# Designing a minibinder against a bacterial P-II family nitrogen regulatory protein

The target is a bacterial protein of the nitrogen regulatory protein P-II family.

Target sequence: MKRKLLTVITEQALERQLVQCIKAAGAHGYTITEARGEGQRGVRNADFDQGANIRVEVVCEANVAQQISEELHRRYFRDFAMVLYLSDVEVLRPEKF

Starting minibinder: PSVLERIFQKLLRVETEKEKEKAIELLREYRKNPKLTPEAKELVRLSMLAVHVKDDPKGSREVFRQMQKLEEAVAGFLDDFEDVVDEVLRLAKQ

The two are predicted to dock like this:
């Protein structure tokens, strides 16, 4: 069964806002893990602790992934560090739901 | 309470969605000021984030923790920034 994997990497402070957006779009679940990393332009504010980042992963249908991506882009992309990307995935347990 | 704590508590008192949107807009414009140091610009960005997450105690604590890490670097800016925040909040209530 083919689905999208939406991955969002951003500031931990936005966790609740991300979860609310994910649930509002109709996604059934998500996974949150701690994240650290360095982007293509180097480490942001290397002289400051940048605070904890999170990675939020959602396996969902393409229209749900698109809706989440558009809302997060509208709300947060201008002012906050946020990375979003989509991957194609194959779900090994066919949807029984 | 420190000047930073006063600023933070003021940002949490934004009440309506309309006031939040206006406050964030005004802070975004202020952040463009080329005379601000990188650390001052980061404090303004964190202030915008504080307004975004004001109703989430966990998010709010994380934002304040990040602001505290900047406190020494922005100490000379804090009094001026408190005045900016006061004006932002006043305009947001119009």
């Amino acid at each position: 069964m083919k689905r999208k994997l939406l991955t969002v990497i951003t500031e931990q402070a936005l966790e609740r806002q991300l979860v609310q957006c994910i649930k509002a779009a109709g996604a059934h679940g998500y996974t949150i893990t701690e994240a650290r990393g360095e982007g293509q332009r180097g480490v942001r504010n290397a002289d400051f602790d940048q605070g904890a980042n999170i990675r939020v992963e959602v396996v969902c249908e393409a229209n749900v992934a698109q809706q989440i991506s558009e809302e997060l882009h509208r709300r947060y992309f201008r002012d906050f560090a946020m990375v979003l990307y989509l991957s194609d995935v194959e779900v090994l347990r066919p949807e029984k739901f | 309470p420190s000047v930073l704590e006063r600023i933070f508590q003021k940002l949490l008192r934004v009440e309506t969605e309309k006031e939040k949107e206006k406050a964030i807009e005004l802070l975004r414009e202020y952040r463009k000021n080329p005379k601000l140091t990188p650390e001052a610009k980061e404090l303004v960005r964190l202030s915008m984030l504080a307004v975004h997450v004001k109703d989430d105690p966990k998010g709010s604590r994380e934002v304040f923790r990040q602001m505290q890490k900047l406190e020494e670097a922005v100490a000379g800016f804090l009094d001026d920034f408190e005045d900016v925040v006061d004006e932002v909040l006043r305009l947001a209530k119009q």

Every structure and every binding outcome described here was computed, not measured.

## Helices 1, 3 and 4 of the binder

Trial 1 made three substitutions in the starting binder: Ala40Glu and Leu43Phe on helix 3, and Arg61Lys on helix 4. The interface with the target was predicted to be plausibly as stable as before, so the starting design remained the best design so far. None of the three original side chains had a lasting contact with the target, and neither did their replacements. That probably explains the flat result, even though Ala40Glu added a charge and Leu43Phe added an aromatic ring.

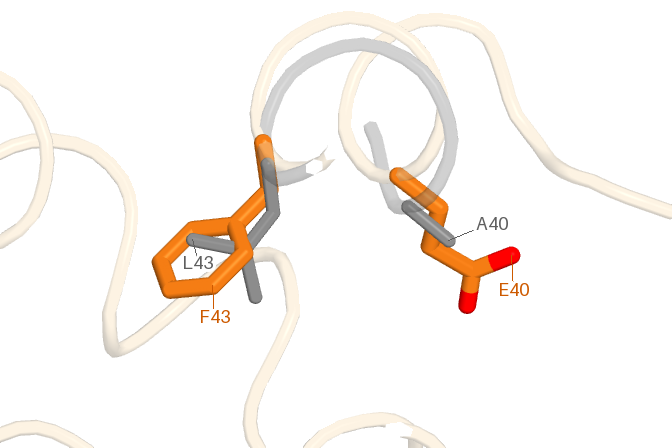
Close-up of Ala40Glu and Leu43Phe, with the old side chains in gray and the new ones in orange; no target residue, which would be blue, is close enough to be drawn. The close-ups each come from a single predicted structure, whose polar contacts are dashed; only those that persist from model to model count as bonds in the text.

Trial 2 made one substitution, Val3Ile, on helix 1 of the binder. The variant, modelled in complex with the target, was seemingly no different as a binder, and it was not carried forward. Val3 sat away from the target, and so did Ile3. The change adds only a little greasy bulk, and with no target surface nearby it probably had nothing to act on.

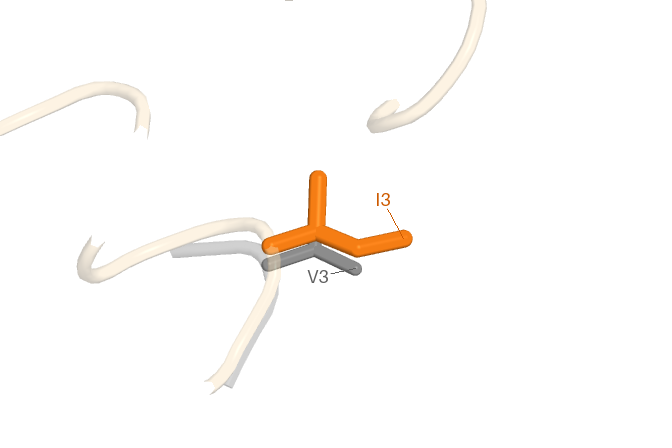
Close-up of Val3Ile on helix 1 of the binder, with no target residue close enough to be drawn.

Trial 3 made two substitutions on helix 4, Lys69Leu and Ala73Ile. Predicted binding to the target was unchanged, tentatively, and the starting design still stood. This one is less obvious, because a real contact was lost. The binder's Lys69 had lain against the target's Asp49 and formed a salt bridge with it, while Leu69 had no lasting contact. Ile73 gained only a slight touch on the target's Phe48, where Ala73 had none. One inference is that the salt bridge was worth little in this setting. Another is that Ile73 made up for its loss, and the pair cannot tell us which.

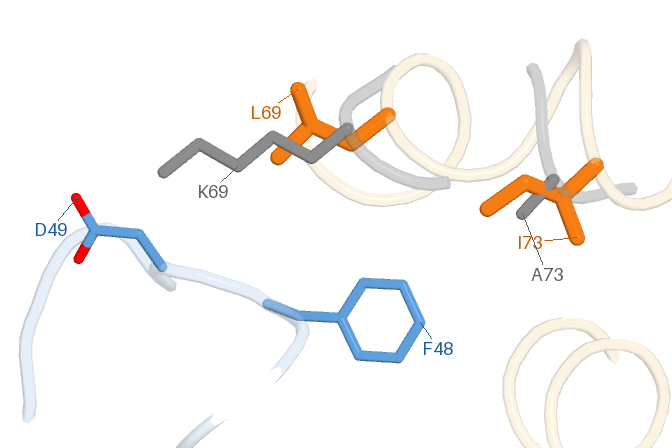
Close-up of Lys69Leu and Ala73Ile on helix 4 of the binder, with Phe48 and Asp49 of the target.

## The Asp79 and Phe80 loop, and the Glu11 and Gln50 side

Trial 4 made a single substitution on helix 3, Met48Ile. Predicted affinity for the target improved, and Ile48 was carried forward into the best design so far. Met48 had rested against the target's Asp79, and Ile48 did the same. Both side chains are hydrophobic and of similar size, though isoleucine is branched. The contacts don't explain the gain.

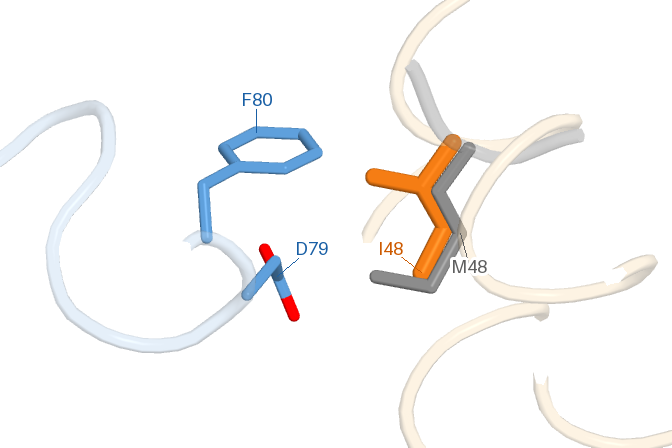
Close-up of Met48Ile on helix 3 of the binder, with Asp79 and Phe80 of the target.

Trial 5 made two substitutions on helix 4, Gln66Arg and Glu72Ala. The interface with the target was predicted to be plausibly more stable, and both changes were carried forward. Gln66 had made only light contact with the target's Glu11, Gln50 and Gly51. Arg66 formed a salt bridge with Glu11, hydrogen-bonded through its side chain to the backbone of Gln50, and lay against Gln50 as well. A positive charge beside an acidic residue is a likely reason for the gain.

Position 72 had no lasting contact before or after, but the two changes came together, so Glu72Ala may have contributed. Elsewhere, the binder's Lys69 regained contact with Asp49 through a salt bridge, the backbone of His52 gained a hydrogen bond to the target's Gln17, and Glu62 lost its contact with the target's Ala13.

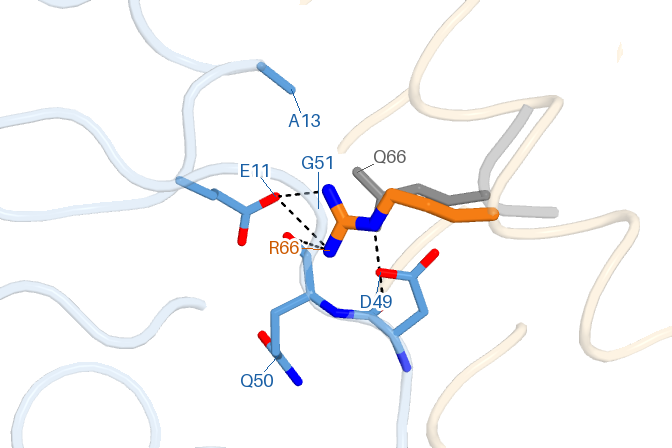
Close-up of Gln66Arg on helix 4 of the binder, with Glu11, Ala13, Asp49, Gln50 and Gly51 of the target.

Trial 6 made three substitutions: Arg28Phe on helix 2, Ile48Met on helix 3 and Lys69Asn on helix 4. The variant, modelled in complex with the target, was seemingly a far weaker binder, and none of the three was kept. In the best design so far, the binder's Arg28 formed a salt bridge with the target's Asp79 while also lying against Arg78, a residue of like charge. Ile48 rested on Asp79 and Phe80, and Lys69 paired with Asp49.

The model could not place the variant reliably on the target, so there are no new contacts to compare. Phe28 and Asn69 both lack the positive charge of the residues they replaced, which may be part of the problem, but no single change can be blamed.

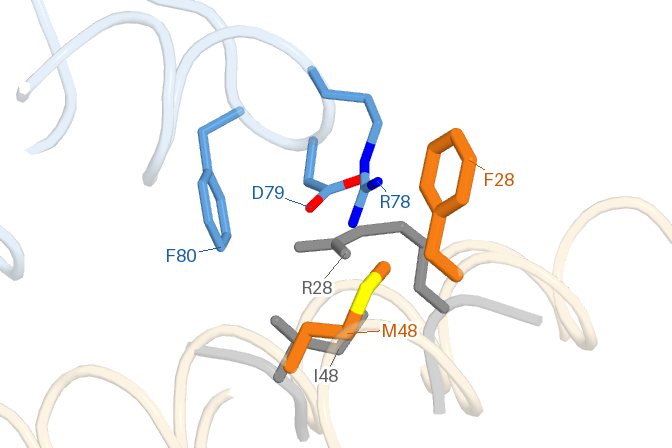
Close-up of Arg28Phe and Ile48Met on the binder, with Arg78, Asp79 and Phe80 of the target.

Trial 7 made one substitution on helix 4, Arg66Ile. Predicted binding to the target was reduced, tentatively, and Arg66 stayed. Ile66 still lay against the target's Gln50 and also reached Gly51, but the salt bridge with Glu11 and the side chain's hydrogen bond to the backbone of Gln50 were gone. The backbone hydrogen bond from the binder's His52 to Gln17 disappeared too. Since this was a lone change, it suggests that position 66 needs charge or polarity more than greasy contact.

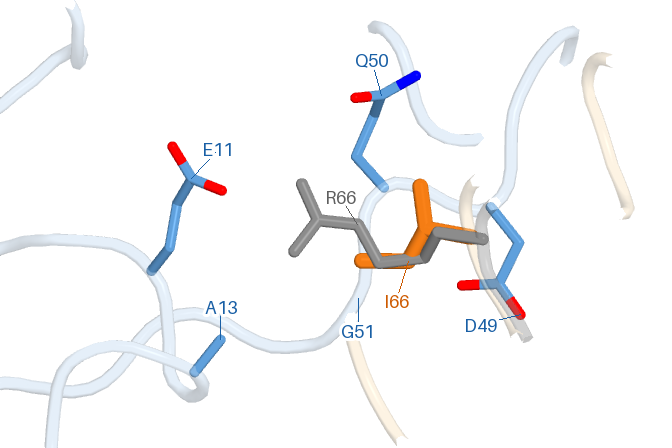
Close-up of Arg66Ile on helix 4 of the binder, with Glu11, Ala13, Asp49, Gln50 and Gly51 of the target.

## Helices 1 and 4 again

Trial 8 made Val3Ile once more, this time in the improved background. Predicted affinity for the target was unchanged, and Val3 stayed. Again neither side chain had a lasting contact with the target. The one shift elsewhere put the binder's Lys20 near the target's Arg75, two like charges, with no visible penalty in the prediction.

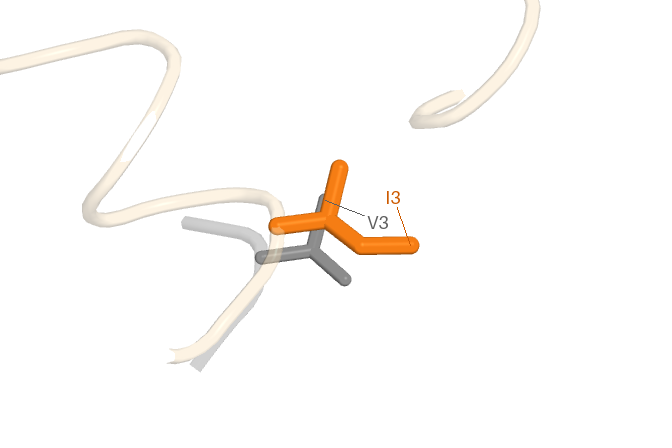
Close-up of Val3Ile in the later background, with no target residue close enough to be drawn.

Trial 9 made Arg61Lys alone, on helix 4. The interface with the target was predicted to be plausibly as stable as before, and Arg61 stayed. The swap keeps the positive charge, and neither residue touched the target. The backbone hydrogen bond from the binder's His52 to Gln17 was lost here as well, which suggests that this bond counts for little by itself.

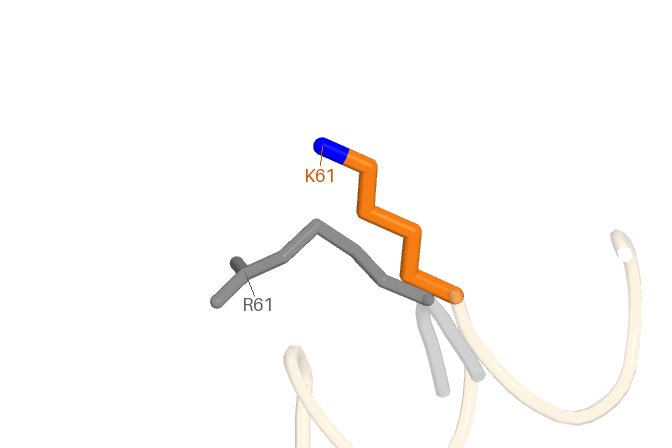
Close-up of Arg61Lys on helix 4 of the binder, with no target residue close enough to be drawn.

Trial 10 made Asp80Ala on helix 4; this is the binder's Asp80, not the target's Phe80. The variant, modelled in complex with the target, was seemingly no different as a binder, and it was not adopted. Removing this negative charge probably mattered little because neither Asp80 nor Ala80 met the target.

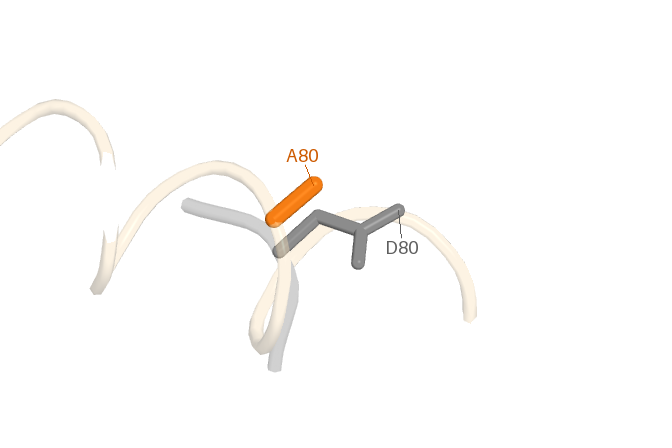
Close-up of Asp80Ala on helix 4 of the binder, with no target residue close enough to be drawn.

## The Tyr76 and Phe80 patch and its charged neighbours

Trial 11 made two substitutions, His52Tyr on helix 3 and Val84Phe on helix 4. Predicted binding to the target was reduced, tentatively, and the best design so far did not change. On paper Tyr52 did more than His52. It kept the contacts with the target's Tyr76 and Phe80 and the backbone hydrogen bond to Gln17, then added contact with Arg75 and a side-chain hydrogen bond to that residue's backbone.

Its neighbours shifted, though: the binder's Arg28 gained contacts with Arg75 and Asp79, while Arg45 lost its contact with Phe80. The larger tyrosine may have disturbed this patch, but Val84Phe, which had no target contact, was not tested separately.

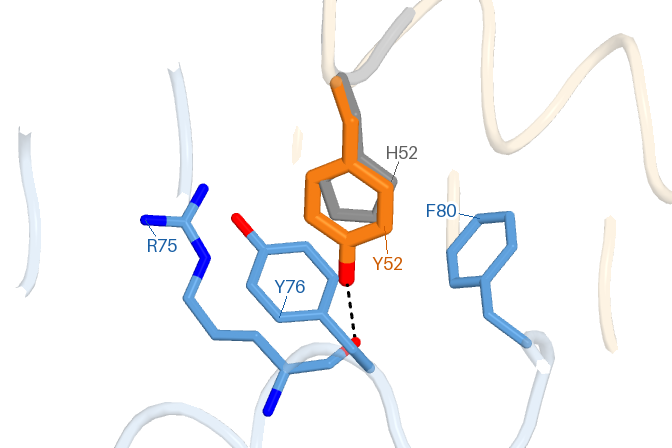
Close-up of His52Tyr on helix 3 of the binder, with Arg75, Tyr76 and Phe80 of the target.

Trial 12 made three substitutions: Arg28Gln on helix 2, Arg45Phe on helix 3 and Arg66Asn on helix 4. Predicted affinity for the target was greatly reduced, and all three arginines stayed. Arg28 had a salt bridge with the target's Asp79. Arg45 had one with Glu11 and also lay against Asp79 and Phe80, and Arg66 had its own salt bridge with Glu11.

Again the model gave no dependable placement for the variant. Three positive charges facing acidic residues were removed at once, which is a plausible cause, but the trial cannot rank the three arginines.

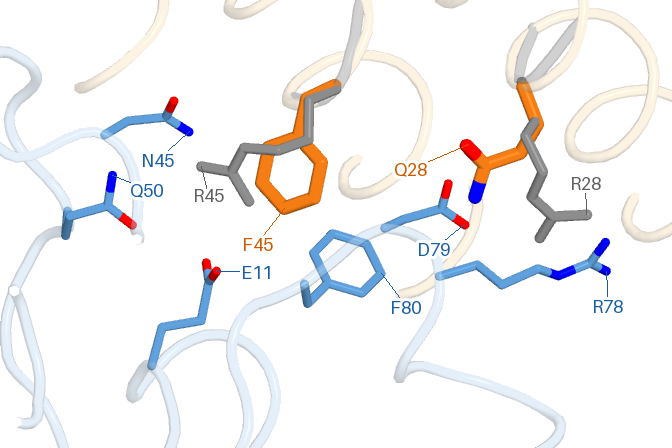
Close-up of Arg28Gln and Arg45Phe, with the variant laid onto the earlier design's pose, alongside Glu11, Asn45, Gln50, Arg78, Asp79 and Phe80 of the target.

## The Ala13 contact and the loop after helix 3

Trial 13 made three substitutions on helix 4: Gly59Ala, Gly76Asp and Leu91Glu. The interface with the target was predicted to be plausibly more stable, and all three were carried forward. Gly59 had only grazed the target's Ala13, whereas Ala59 lay firmly against it. A small added methyl group is a reasonable explanation, but not a proven one, since Gly76Asp and Leu91Glu came along too. Neither of those positions had a lasting target contact before or after.

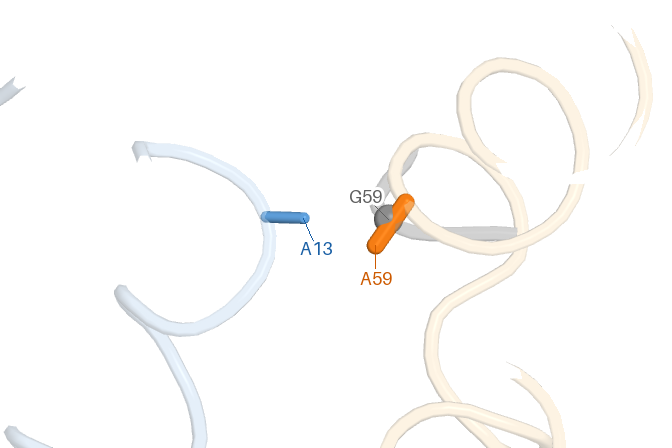
Close-up of Gly59Ala on helix 4 of the binder, with Ala13 of the target.

Trial 14 made three substitutions: Ile48Val on helix 3, Asp55Val in the following loop and Glu62Gln on helix 4. The variant, modelled in complex with the target, was seemingly a far weaker binder, and none was kept. Val48 held the same contacts with the target's Asp79 and Phe80 as Ile48. Asp55 had made a backbone hydrogen bond to the target's Arg16, and Val55 only brushed Arg16 and Gln17. Glu62 had sat near Asp49, a like charge, and Gln62 removed that clash while lightly touching Ala13.

The lost bond at position 55 is the clearest change for the worse, but the contacts hardly account for so large a drop, and the three changes were never separated.

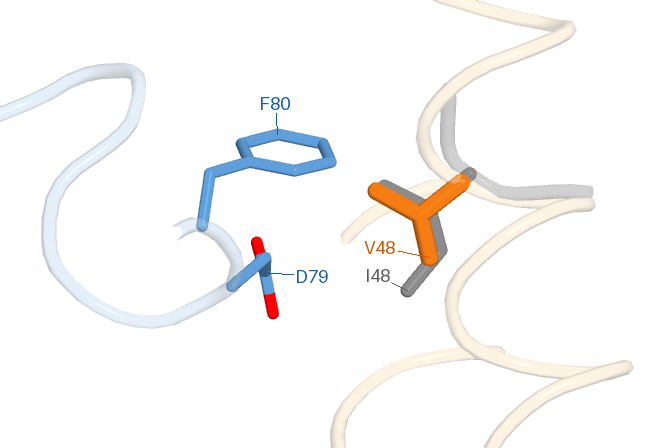
Close-up of Ile48Val on helix 3 of the binder, with Asp79 and Phe80 of the target.

## The Leu14 contact and the charged rim

Trial 15 made one substitution on helix 3, Leu49Phe. Predicted binding to the target was reduced, tentatively, and Leu49 stayed. Leu49 had rested against the target's Ala13, Leu14 and Phe80. Phe49 kept Ala13 and Phe80 but exchanged Leu14 for the acidic Glu11, and the binder's Ile48 lost its contact with Phe80. New hydrogen bonds from Arg28 to the backbone of Arg75, and from His52 to Asp79, did not rescue the prediction. The likely reason is that the bulkier ring suits this greasy spot less well than leucine.

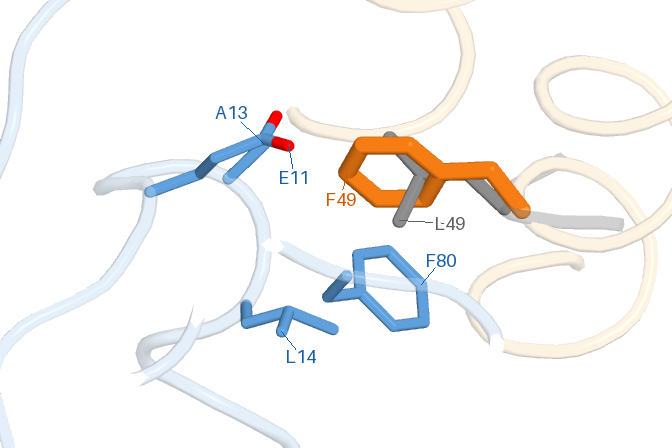
Close-up of Leu49Phe on helix 3 of the binder, with Glu11, Ala13, Leu14 and Phe80 of the target.

Trial 16 made three substitutions: Lys32Leu on helix 2, Glu39Asp on helix 3 and Arg66Gln on helix 4. Predicted affinity for the target was greatly reduced, and none was adopted. Lys32 had sat near the target's Arg78, so Leu32 removed a like-charge pairing. Glu39 had lightly touched Phe48, and Asp39 did not.

Arg66 had held its salt bridge with Glu11 and a side-chain hydrogen bond to the backbone of Asp49, while Gln66 only skimmed Gln50. The binder's Leu70 also lost its contact with Phe48. Losing the charge at 66 probably hurt, in line with trial 7, but the shares of the other two are unknown.

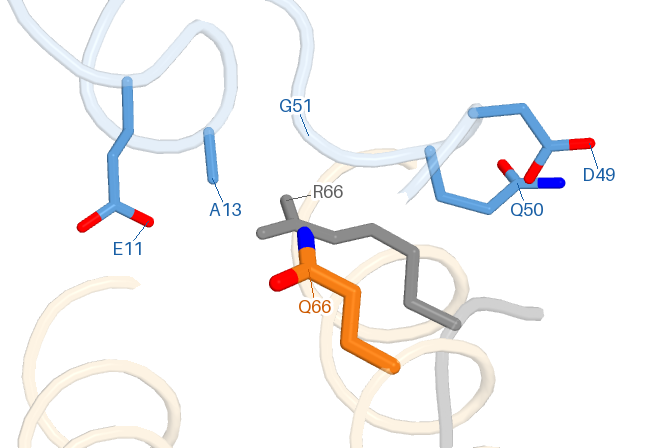
Close-up of Arg66Gln on helix 4 of the binder, with Glu11, Ala13, Asp49, Gln50 and Gly51 of the target.

## The best design overall

The best design overall was the one from trial 13. It carries Met48Ile, Gln66Arg, Glu72Ala, Gly59Ala, Gly76Asp and Leu91Glu, and it was predicted to bind far better than the starting design, with a confidently modelled interface.

Final design: PSVLERIFQKLLRVETEKEKEKAIELLREYRKNPKLTPEAKELVRLSILAVHVKDDPKASREVFRRMQKLEAAVADFLDDFEDVVDEVLREAKQ

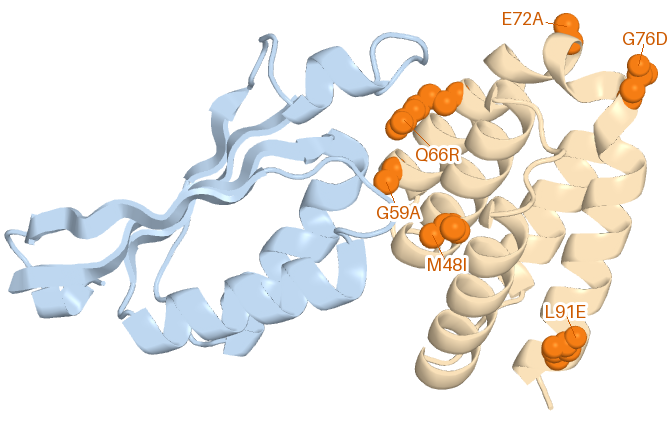
The whole final complex, with the target in pale blue, the binder in pale orange and the side chains that differ from the start as orange spheres.

## What this target wants from a binder

The predictions favor positive charge facing the target's acidic residues. Position 66 has the best support: arginine beside Glu11 was preferred to isoleucine in a lone swap, and the trials that put asparagine or glutamine there, alongside other changes, fell far. Arg28 near Asp79 and Arg45 near Glu11 look worth keeping, although they were only ever replaced in groups. Lys69 pairs with Asp49 but seems less critical, since losing it together with Ala73Ile cost nothing in the prediction.

Between those charges, the predictions favor compact hydrophobic side chains. Isoleucine beat methionine at 48, and leucine beat phenylalanine at 49, against Ala13, Leu14 and Phe80. Alanine at 59 is a promising small contact for Ala13, with its share of the gain unproven. His52 suits the Tyr76 and Phe80 patch, and Asp55 meets Arg16 through its backbone; both are sensible to keep, though the evidence comes from combined changes.

Avoid uncharged replacements at 66 and extra bulk at 49, and be wary of tyrosine at 52. Contact count is a poor guide by itself, as Tyr52 showed. Positions 3, 61 and 80 of the binder, away from the target, tolerated the conservative or charge-removing swaps tried there, so they offer little leverage on predicted binding.